Scientist: The target is cytidine deaminase from Thermovirga.

Target sequence: MEGTSQIKIDYNKLLFEARKAASAAYCPYSNFAVGAAVFCENGQIILGCNVENTSYGLTICAERNALAASVVQGCSRPLAIAVYSLKQNPCYPCGACLQVMVELNRHLEVVLENNGSPLVLSLEQLLPFPFNKDGRIGGDQN

Starting minibinder: GLLYRIEKLIAADSDYDDREQIRLIFALYEVAEERGLSAVKDMSLEQVAEQLRRNGYEPKDDAEVKRIHAFLIKIAEKILAQ

Modelled complex:
Amino acid sequence: MEGTSQIKIDYNKLLFEARKAASAAYCPYSNFAVGAAVFCENGQIILGCNVENTSYGLTICAERNALAASVVQGCSRPLAIAVYSLKQNPCYPCGACLQVMVELNRHLEVVLENNGSPLVLSLEQLLPFPFNKDGRIGGDQN
Amino acid sequence: GLLYRIEKLIAADSDYDDREQIRLIFALYEVAEERGLSAVKDMSLEQVAEQLRRNGYEPKDDAEVKRIHAFLIKIAEKILAQ
């Protein structure tokens, strides 16, 4: 995390991409479009939007869609995820989405918008006690 | 910045759903970046319709294009007056 070589994340660009993703949302039931953009260690930006279902339990949030797509697109380590909604910013992720985030990188930065500026939060701030199985999350020991 | 100002104005005064509003926000933002906000009023119906389609918005008919054009002009004029 520290050192002479640092990956600099353009948080404004990531939020811009999350906005673009929200324009594709399938949200006929809530009219609450959400977009997400994952910035990967390899420099990729992977997008997701919410995809609703008439059976609301089958709805998949923007964050989980983006994170799932990042795995298929070869992202071994997501570094940040931006989450955007037109109607509600900061658009705080729910606990379910936070649990998915911590599975892939417990140091993932969550990038939200607060009054037109980036608000960058850690998973420790948002989910201090994630669910784990026998002290394990992901492929590594805690 | 300019995108945020467009966003707040369109979201405050809209008969459109969320994703439609976002598409209109980007349509106006692109015109502003490429031609300037003052150019919006001088766009033809064909130019407006093409701008909408580029941003994922398929207008139903010319009457809708005219309504959207008038709306975007109003938003552009509000920003220019600041």
């Amino acid at each position: 995390m520290e050192g002479t070589s640092q990956i600099k994340i353009d948080y404004n660009k990531l939020l811009f991409e999350a906005r673009k993703a929200a324009s594709a949302a399938y949200c006929p039931y809530s009219n609450f479009a959400v977009g997400a953009a994952v910035f990967c260690e390899n420099g990729q930006i992977i997008l997701g939007c919410n995809v609703e279902n008439t059976s609301y339990g089958l709805t998949i949030c923007a964050e989980r869609n983006a994170l799932a797509a990042s795995v298929v697109q070869g992202c071994s380590r997501p570094l940040a995820i931006a989450v955007y909604s037109l109607k509600q910013n900061p658009c705080y992720p729910c606990g379910a989405c936070l649990q998915v985030m911590v599975e892939l990188n417990r140091h993932l930065e969550v990038v939200l918008e607060n009054n037109g500026s980036p608000l960058v939060l850690s998973l420790e701030q948002l989910l201090p006690f994630p669910f784990n199985k026998d002290g394990r999350i992901g492929g590594d020991q805690n | 910045g300019l995108l945020y100002r467009i966003e707040k104005l369109i979201a405050a005064d809209s008969d459109y759903d969320d994703r439609e509003q976002i598409r209109l926000i980007f349509a106006l933002y692109e015109v502003a970046e490429e031609r300037g906000l003052s150019a919006v009023k001088d766009m033809s119906l064909e130019q407006v319709a093409e701008q909408l389609r580029r941003n994922g918005y398929e207008p139903k008919d010319d009457a809708e294009v005219k309504r959207i054009h008038a709306f975007l002009i109003k938003i552009a004029e509000k920003i220019l007056a600041q």

Colleague: All structures and outcomes here are computed predictions, untested by experiment.

Scientist: Take L3F, E7Q and R23E. Binder Leu3 rests on target Phe16 and Arg19. Binder Glu7, near target Glu113, forms a salt bridge with that arginine and hydrogen-bonds to target Tyr84. Binder Arg23 hydrogen-bonds to the backbone of target Ser23.

Colleague: The design scores far below the start, with no reliable placement. Neutralizing Glu7 may contribute, but the swaps can't be separated.

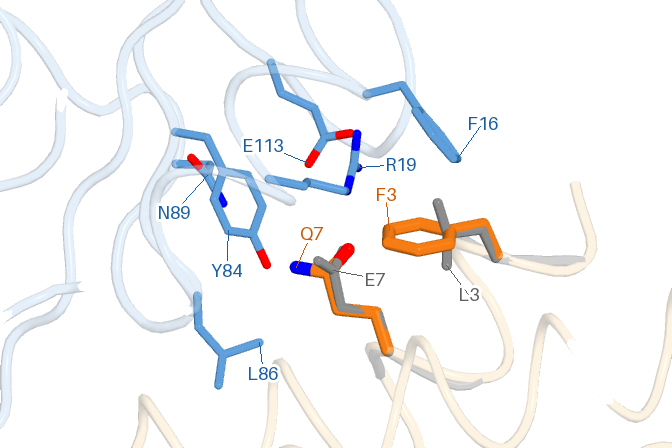
E7Q and L3F overlaid on the earlier pose near target Phe16, Arg19 and Tyr84, with old side chains gray, new ones orange and target residues blue. The close-ups each come from a single predicted structure, whose polar contacts are dashed; the text counts only contacts that most of the models share.

Scientist: What about R19V? In helix 2, the binder's Arg19 touches target Ser23 and hydrogen-bonds to the backbone of target Ala25.

Colleague: A predicted gain, making it the incumbent. Valine gives up the hydrogen bond and packs against Ala25. A compact nonpolar group probably suits this small-residue surface better than a long, charged one.

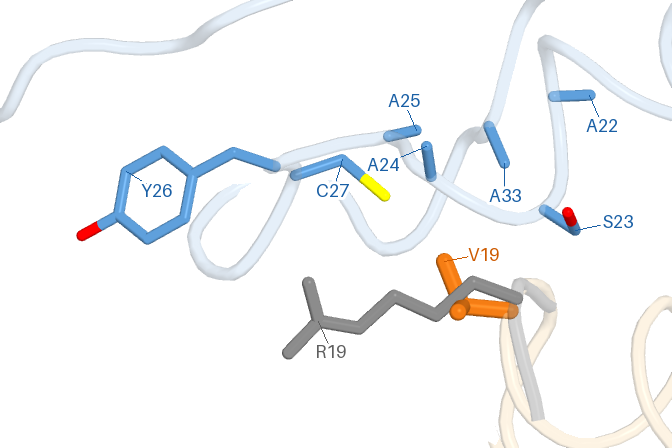
R19V beside target Ser23 and Ala25.

Scientist: Next is F26I. The binder's ring lies against target Phe16, Arg19 and Lys20.

Colleague: Predicted affinity increases, so the swap joins R19V. Isoleucine keeps those partners, and binder Val19 and Arg23 now pack against target Ser23. Binder Asp18 loses its salt bridge to target Lys87, and binder Glu7 some packing on target Arg19. The smaller side chain may let helix 2 settle more snugly.

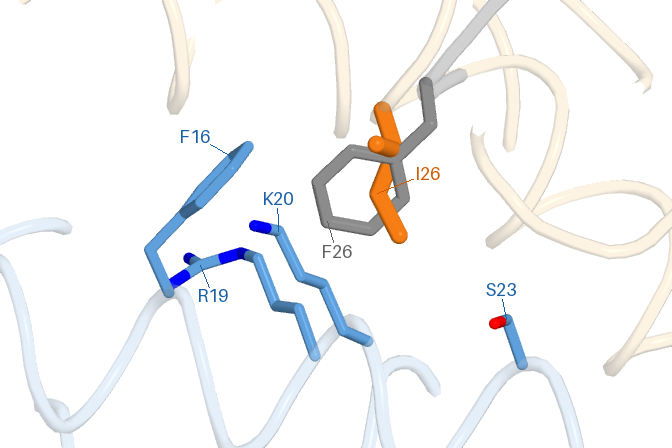
F26I with target Phe16, Arg19 and Lys20.

Scientist: And Y4D, E7A and I22T? Binder Tyr4 touches target Asn115 and Gly116, Glu7 pairs with target Arg19, and Ile22 sits among target Ala22, Ser23, Tyr84 and Leu86.

Colleague: That is a large predicted loss, and the docking becomes uncertain. Removing a ring, a salt bridge or nonpolar bulk could each be costly.

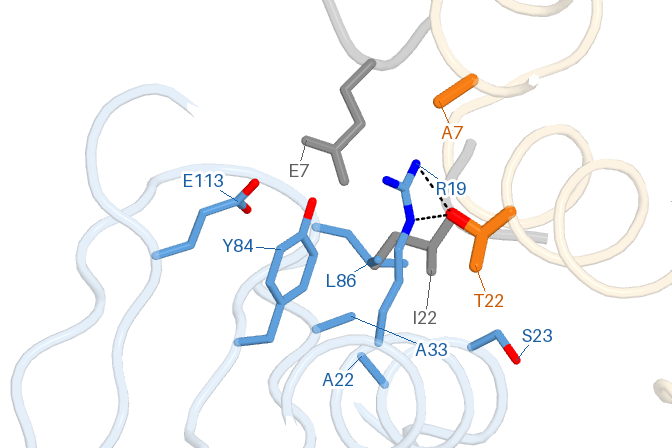
I22T and E7A near target Arg19, Tyr84 and Leu86.

Scientist: Consider A11F, D18W and V19L. Binder Ala11 touches target Leu86, Asp18 hydrogen-bonds with target Asn31 and Ala33, and Val19 meets target Ser23 and Ala25.

Colleague: It is predicted to bind much worse than the incumbent, and no dependable pose emerges. All three add bulk, so crowding is plausible, and tryptophan can't accept hydrogen bonds as aspartate does.

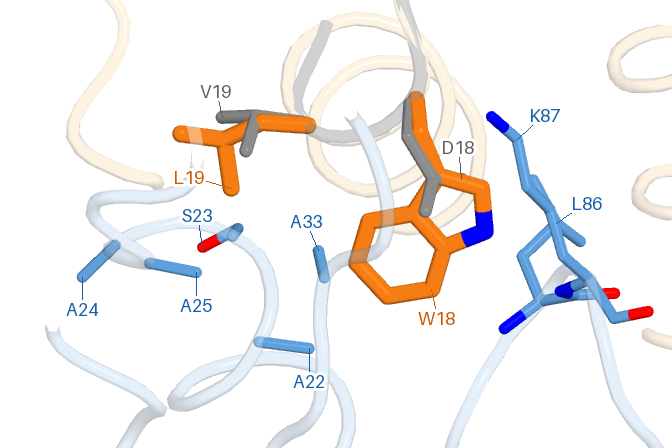
D18W and V19L overlaid on the earlier pose near target Ala25, Ala33 and Lys87.

Scientist: How about A11Q, I22E and I26M? Binder Ala11 and Ile22 both contact target Leu86, while Ile26 lies against target Phe16, Arg19 and Lys20.

Colleague: The combination is predicted to be strongly deleterious, leaving the placement unclear. Burying a charge at position 22 is my suspect, though it isn't isolated.

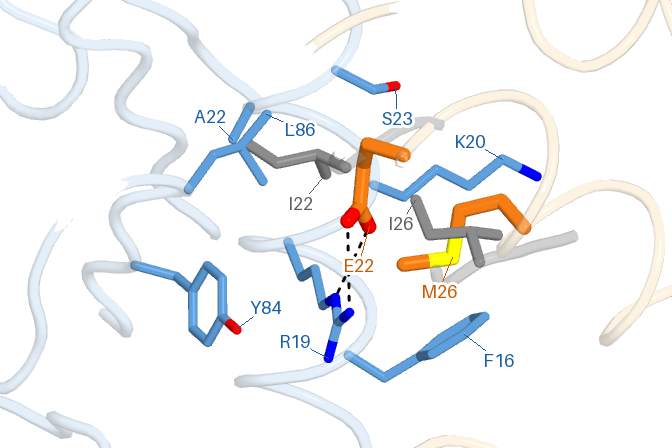
I22E and I26M near target Phe16, Tyr84 and Leu86.

Scientist: Then D18Q, Q21K and E50A? Binder Asp18 nestles against target Asn31, Ala33 and Lys87, Gln21 touches target Leu86, and Glu50 in helix 4 has no consistent partner.

Colleague: Predicted affinity decreases sharply, without a credible pose. Removing an acid and adding a lysine near Lys87 could be electrostatically unfavorable.

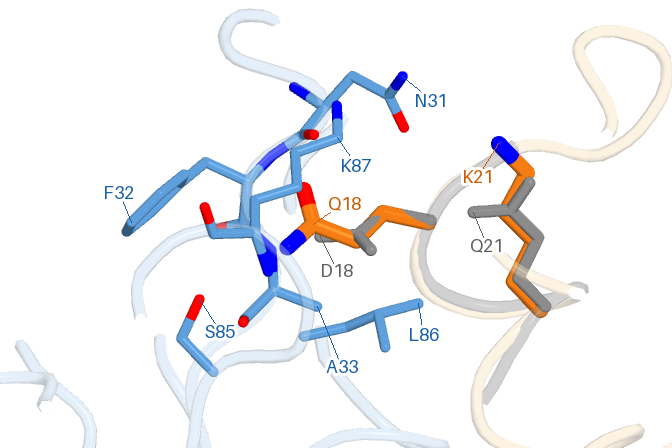
D18Q and Q21K overlaid on the earlier pose near target Asn31, Leu86 and Lys87.

Scientist: What of Q21A, I22V and I25N? All three binder residues contact target Leu86.

Colleague: The design scores well below the incumbent and has no trustworthy placement. Shrinking two side chains and making another polar probably leaves that leucine poorly covered.

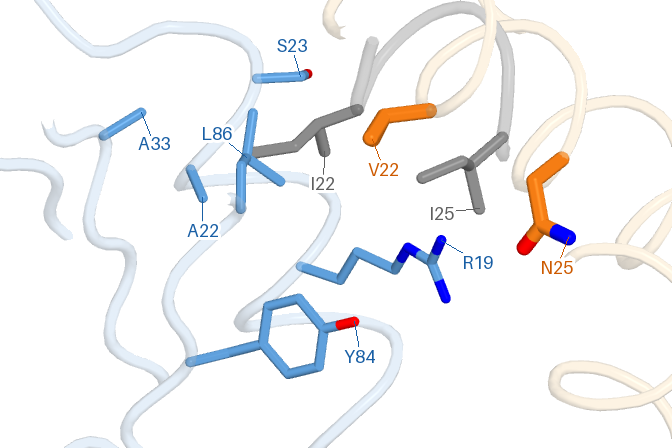
I22V and I25N near target Tyr84 and Leu86.

Scientist: Now E30L alone. The binder's glutamate only grazes target Phe16 and Lys20.

Colleague: A large predicted loss, with uncertain docking. Such faint contacts don't explain it, though a longer-range attraction to Lys20 might matter.

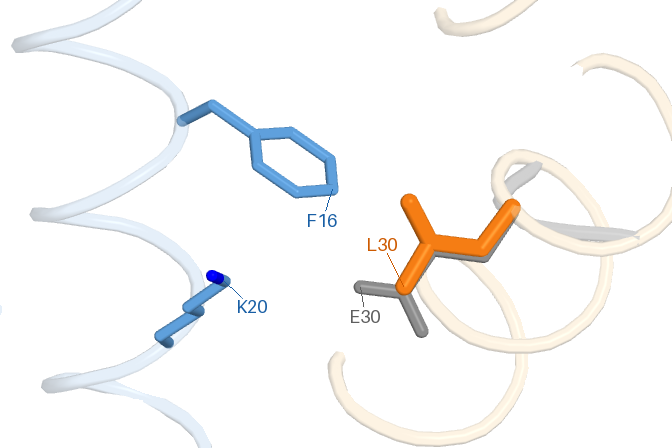
E30L overlaid on the earlier pose beside target Phe16 and Lys20.

Scientist: And E7N? Binder Glu7, in helix 1, pairs with target Arg19, hydrogen-bonds to target Tyr84 and touches target Leu86, but sits near the like-charged target Glu113.

Colleague: By itself, it is predicted to be strongly deleterious, and no convincing pose remains. Asparagine is shorter and neutral, so the glutamate's reach and salt bridge apparently outweigh any repulsion from Glu113.

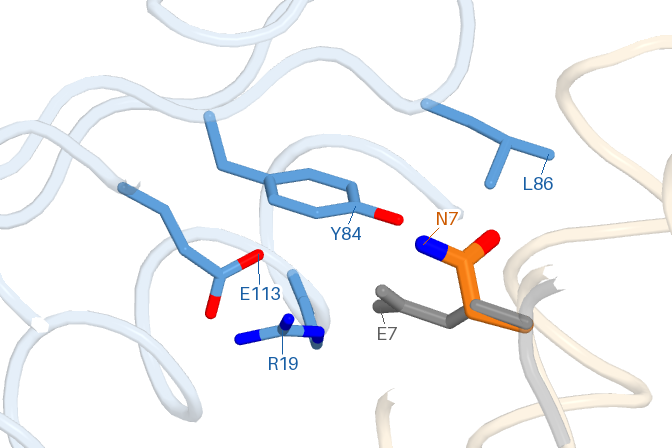
E7N overlaid on the earlier pose among target Arg19, Tyr84 and Glu113.

Scientist: Take D18S, I26V and Y29F. Binder Asp18 bonds with target Asn31 and Ala33, while Ile26 and Tyr29 both lean on target Phe16.

Colleague: That design is predicted to bind far worse, its position unresolved. Each swap trims a side chain, and the small deficits may add up.

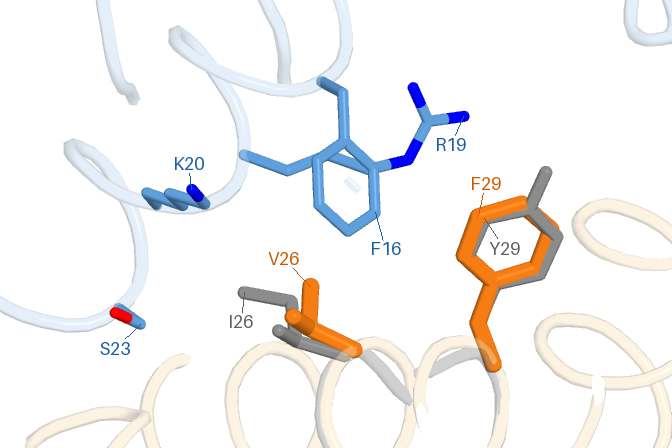
I26V and Y29F near target Phe16, Arg19 and Lys20.

Scientist: What about Q21A, R23K and A27F? Binder Gln21 touches target Leu86, Arg23 packs and hydrogen-bonds at target Ser23, and Ala27 makes no regular contact.

Colleague: It scores above the incumbent, so all three carry forward. Ala21 only brushes Leu86, Lys23 keeps the packing without the hydrogen bond, and Phe27 finds no steady partner. Binder Asp18 regains its salt bridge to target Lys87, which may help, but no one swap earns the credit. Since Q21A is tolerated here, the earlier loss with it more likely came from I22V or I25N.

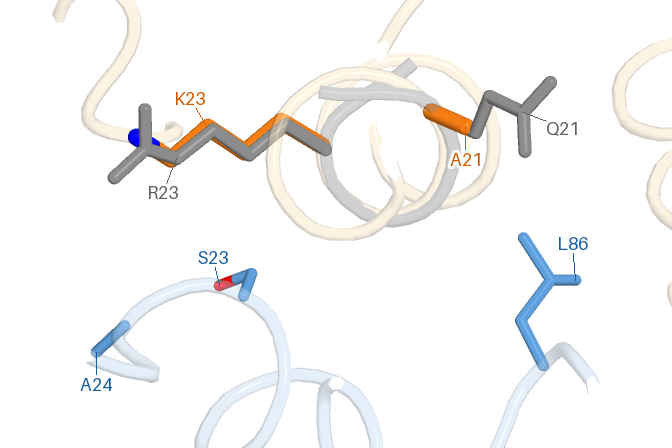
R23K and Q21A beside target Ser23 and Leu86.

Scientist: Then E7K, A21V and K23L? Binder Glu7 bonds with target Arg19 and Tyr84, Ala21 skims target Leu86, and Lys23 rests on target Ser23.

Colleague: Predicted affinity decreases steeply, and the arrangement becomes unreliable. Lysine at position 7 would face Arg19 with a like charge, though the other swaps may contribute.

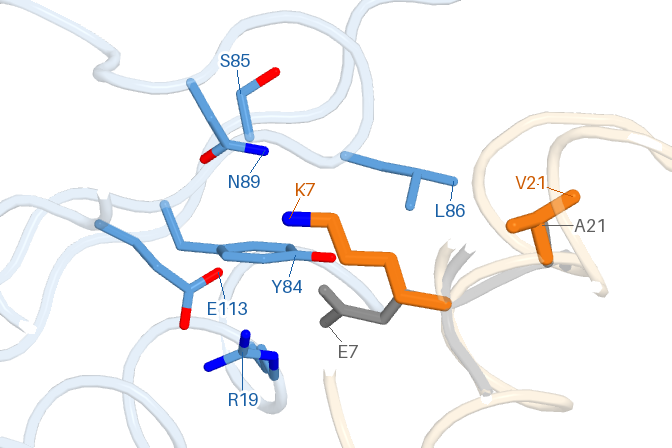
E7K and A21V overlaid on the earlier pose near target Arg19, Tyr84 and Leu86.

Scientist: Suppose E7K comes with L3Y and D17Q. Binder Leu3 and Glu7 both engage target Arg19, and Asp17, in a loop, lightly touches target Asn31.

Colleague: The predicted loss is large, with no settled pose. The charge reversal is again a likely cause, consistent with E7N, so this says little about its companions.

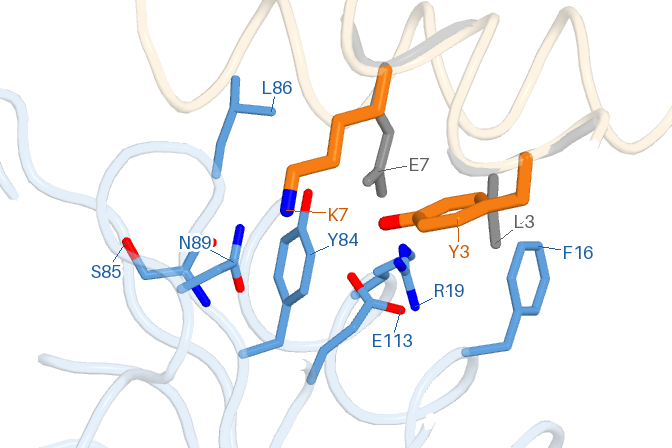
L3Y and E7K overlaid on the earlier pose near target Phe16, Arg19 and Tyr84.

Scientist: How does I25F fare? The binder's isoleucine packs against target Leu86.

Colleague: It scores far below the incumbent and can't be placed with confidence. Phenylalanine is also hydrophobic, so size or shape probably matters here.

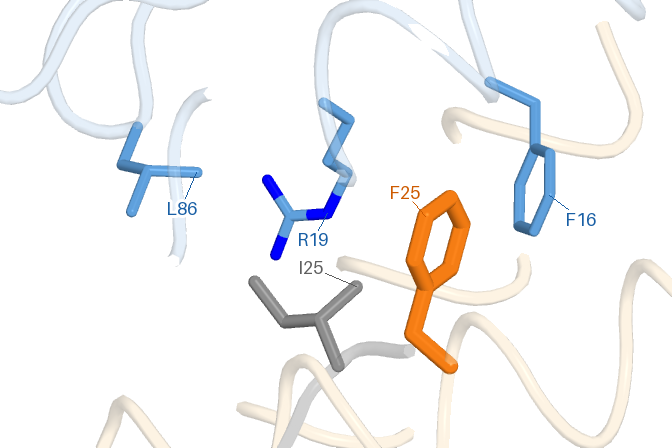
I25F near target Phe16, Arg19 and Leu86.

Scientist: And Y29K? The binder's tyrosine rests on target Phe16.

Colleague: It is predicted to bind much worse. The pose shifts, and the lysine has no lasting contact. Binder Asp18 loses its salt bridge to target Lys87, and binder Ile26 leaves target Arg19. The ring's packing on Phe16 probably helps hold helix 2 in place.

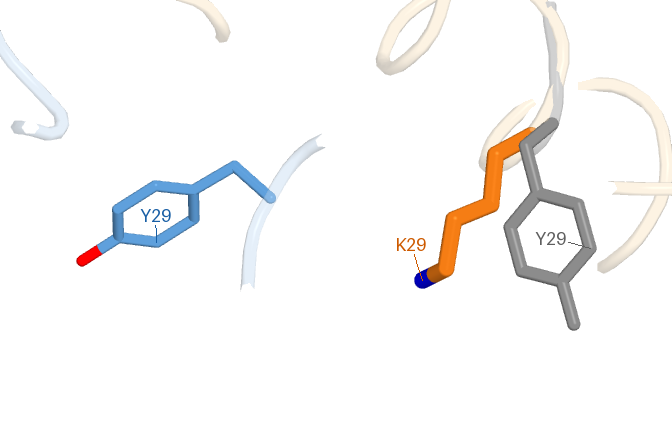
Y29K with the old binder overlaid on the new pose, near the target's own Tyr29.

Scientist: Which design comes out best?

Colleague: The one carrying R19V, Q21A, R23K, F26I and A27F. It scores far above the start, with a confidently modelled interface.

Final sequence: GLLYRIEKLIAADSDYDDVEAIKLIIFLYEVAEERGLSAVKDMSLEQVAEQLRRNGYEPKDDAEVKRIHAFLIKIAEKILAQ

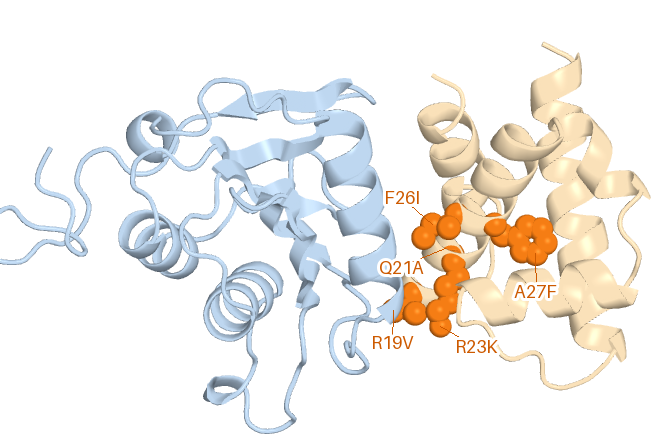
The final complex, with the target pale blue, the binder pale orange and changed side chains as orange spheres.

Scientist: So what does this target want from a binder?

Colleague: The predictions favor glutamate at binder position 7, facing target Arg19 and Tyr84, and an aromatic ring at 29 against target Phe16. They favor compact, branched hydrophobic residues along helix 2: valine at 19 by target Ser23 and Ala25, isoleucine at 25 on target Leu86, and isoleucine at 26 against target Phe16, Arg19 and Lys20.

Binder Leu3, Tyr4, Ala11, Asp18 and Ile22 also carry the interface, with Asp18 bonding to target Asn31, Ala33 and Lys87, and Ile22 packing by target Tyr84 and Leu86. They look worth keeping, although they change only in combinations. The predictions argue against removing the acid at 7, or placing phenylalanine at 25, lysine at 29 or leucine at 30.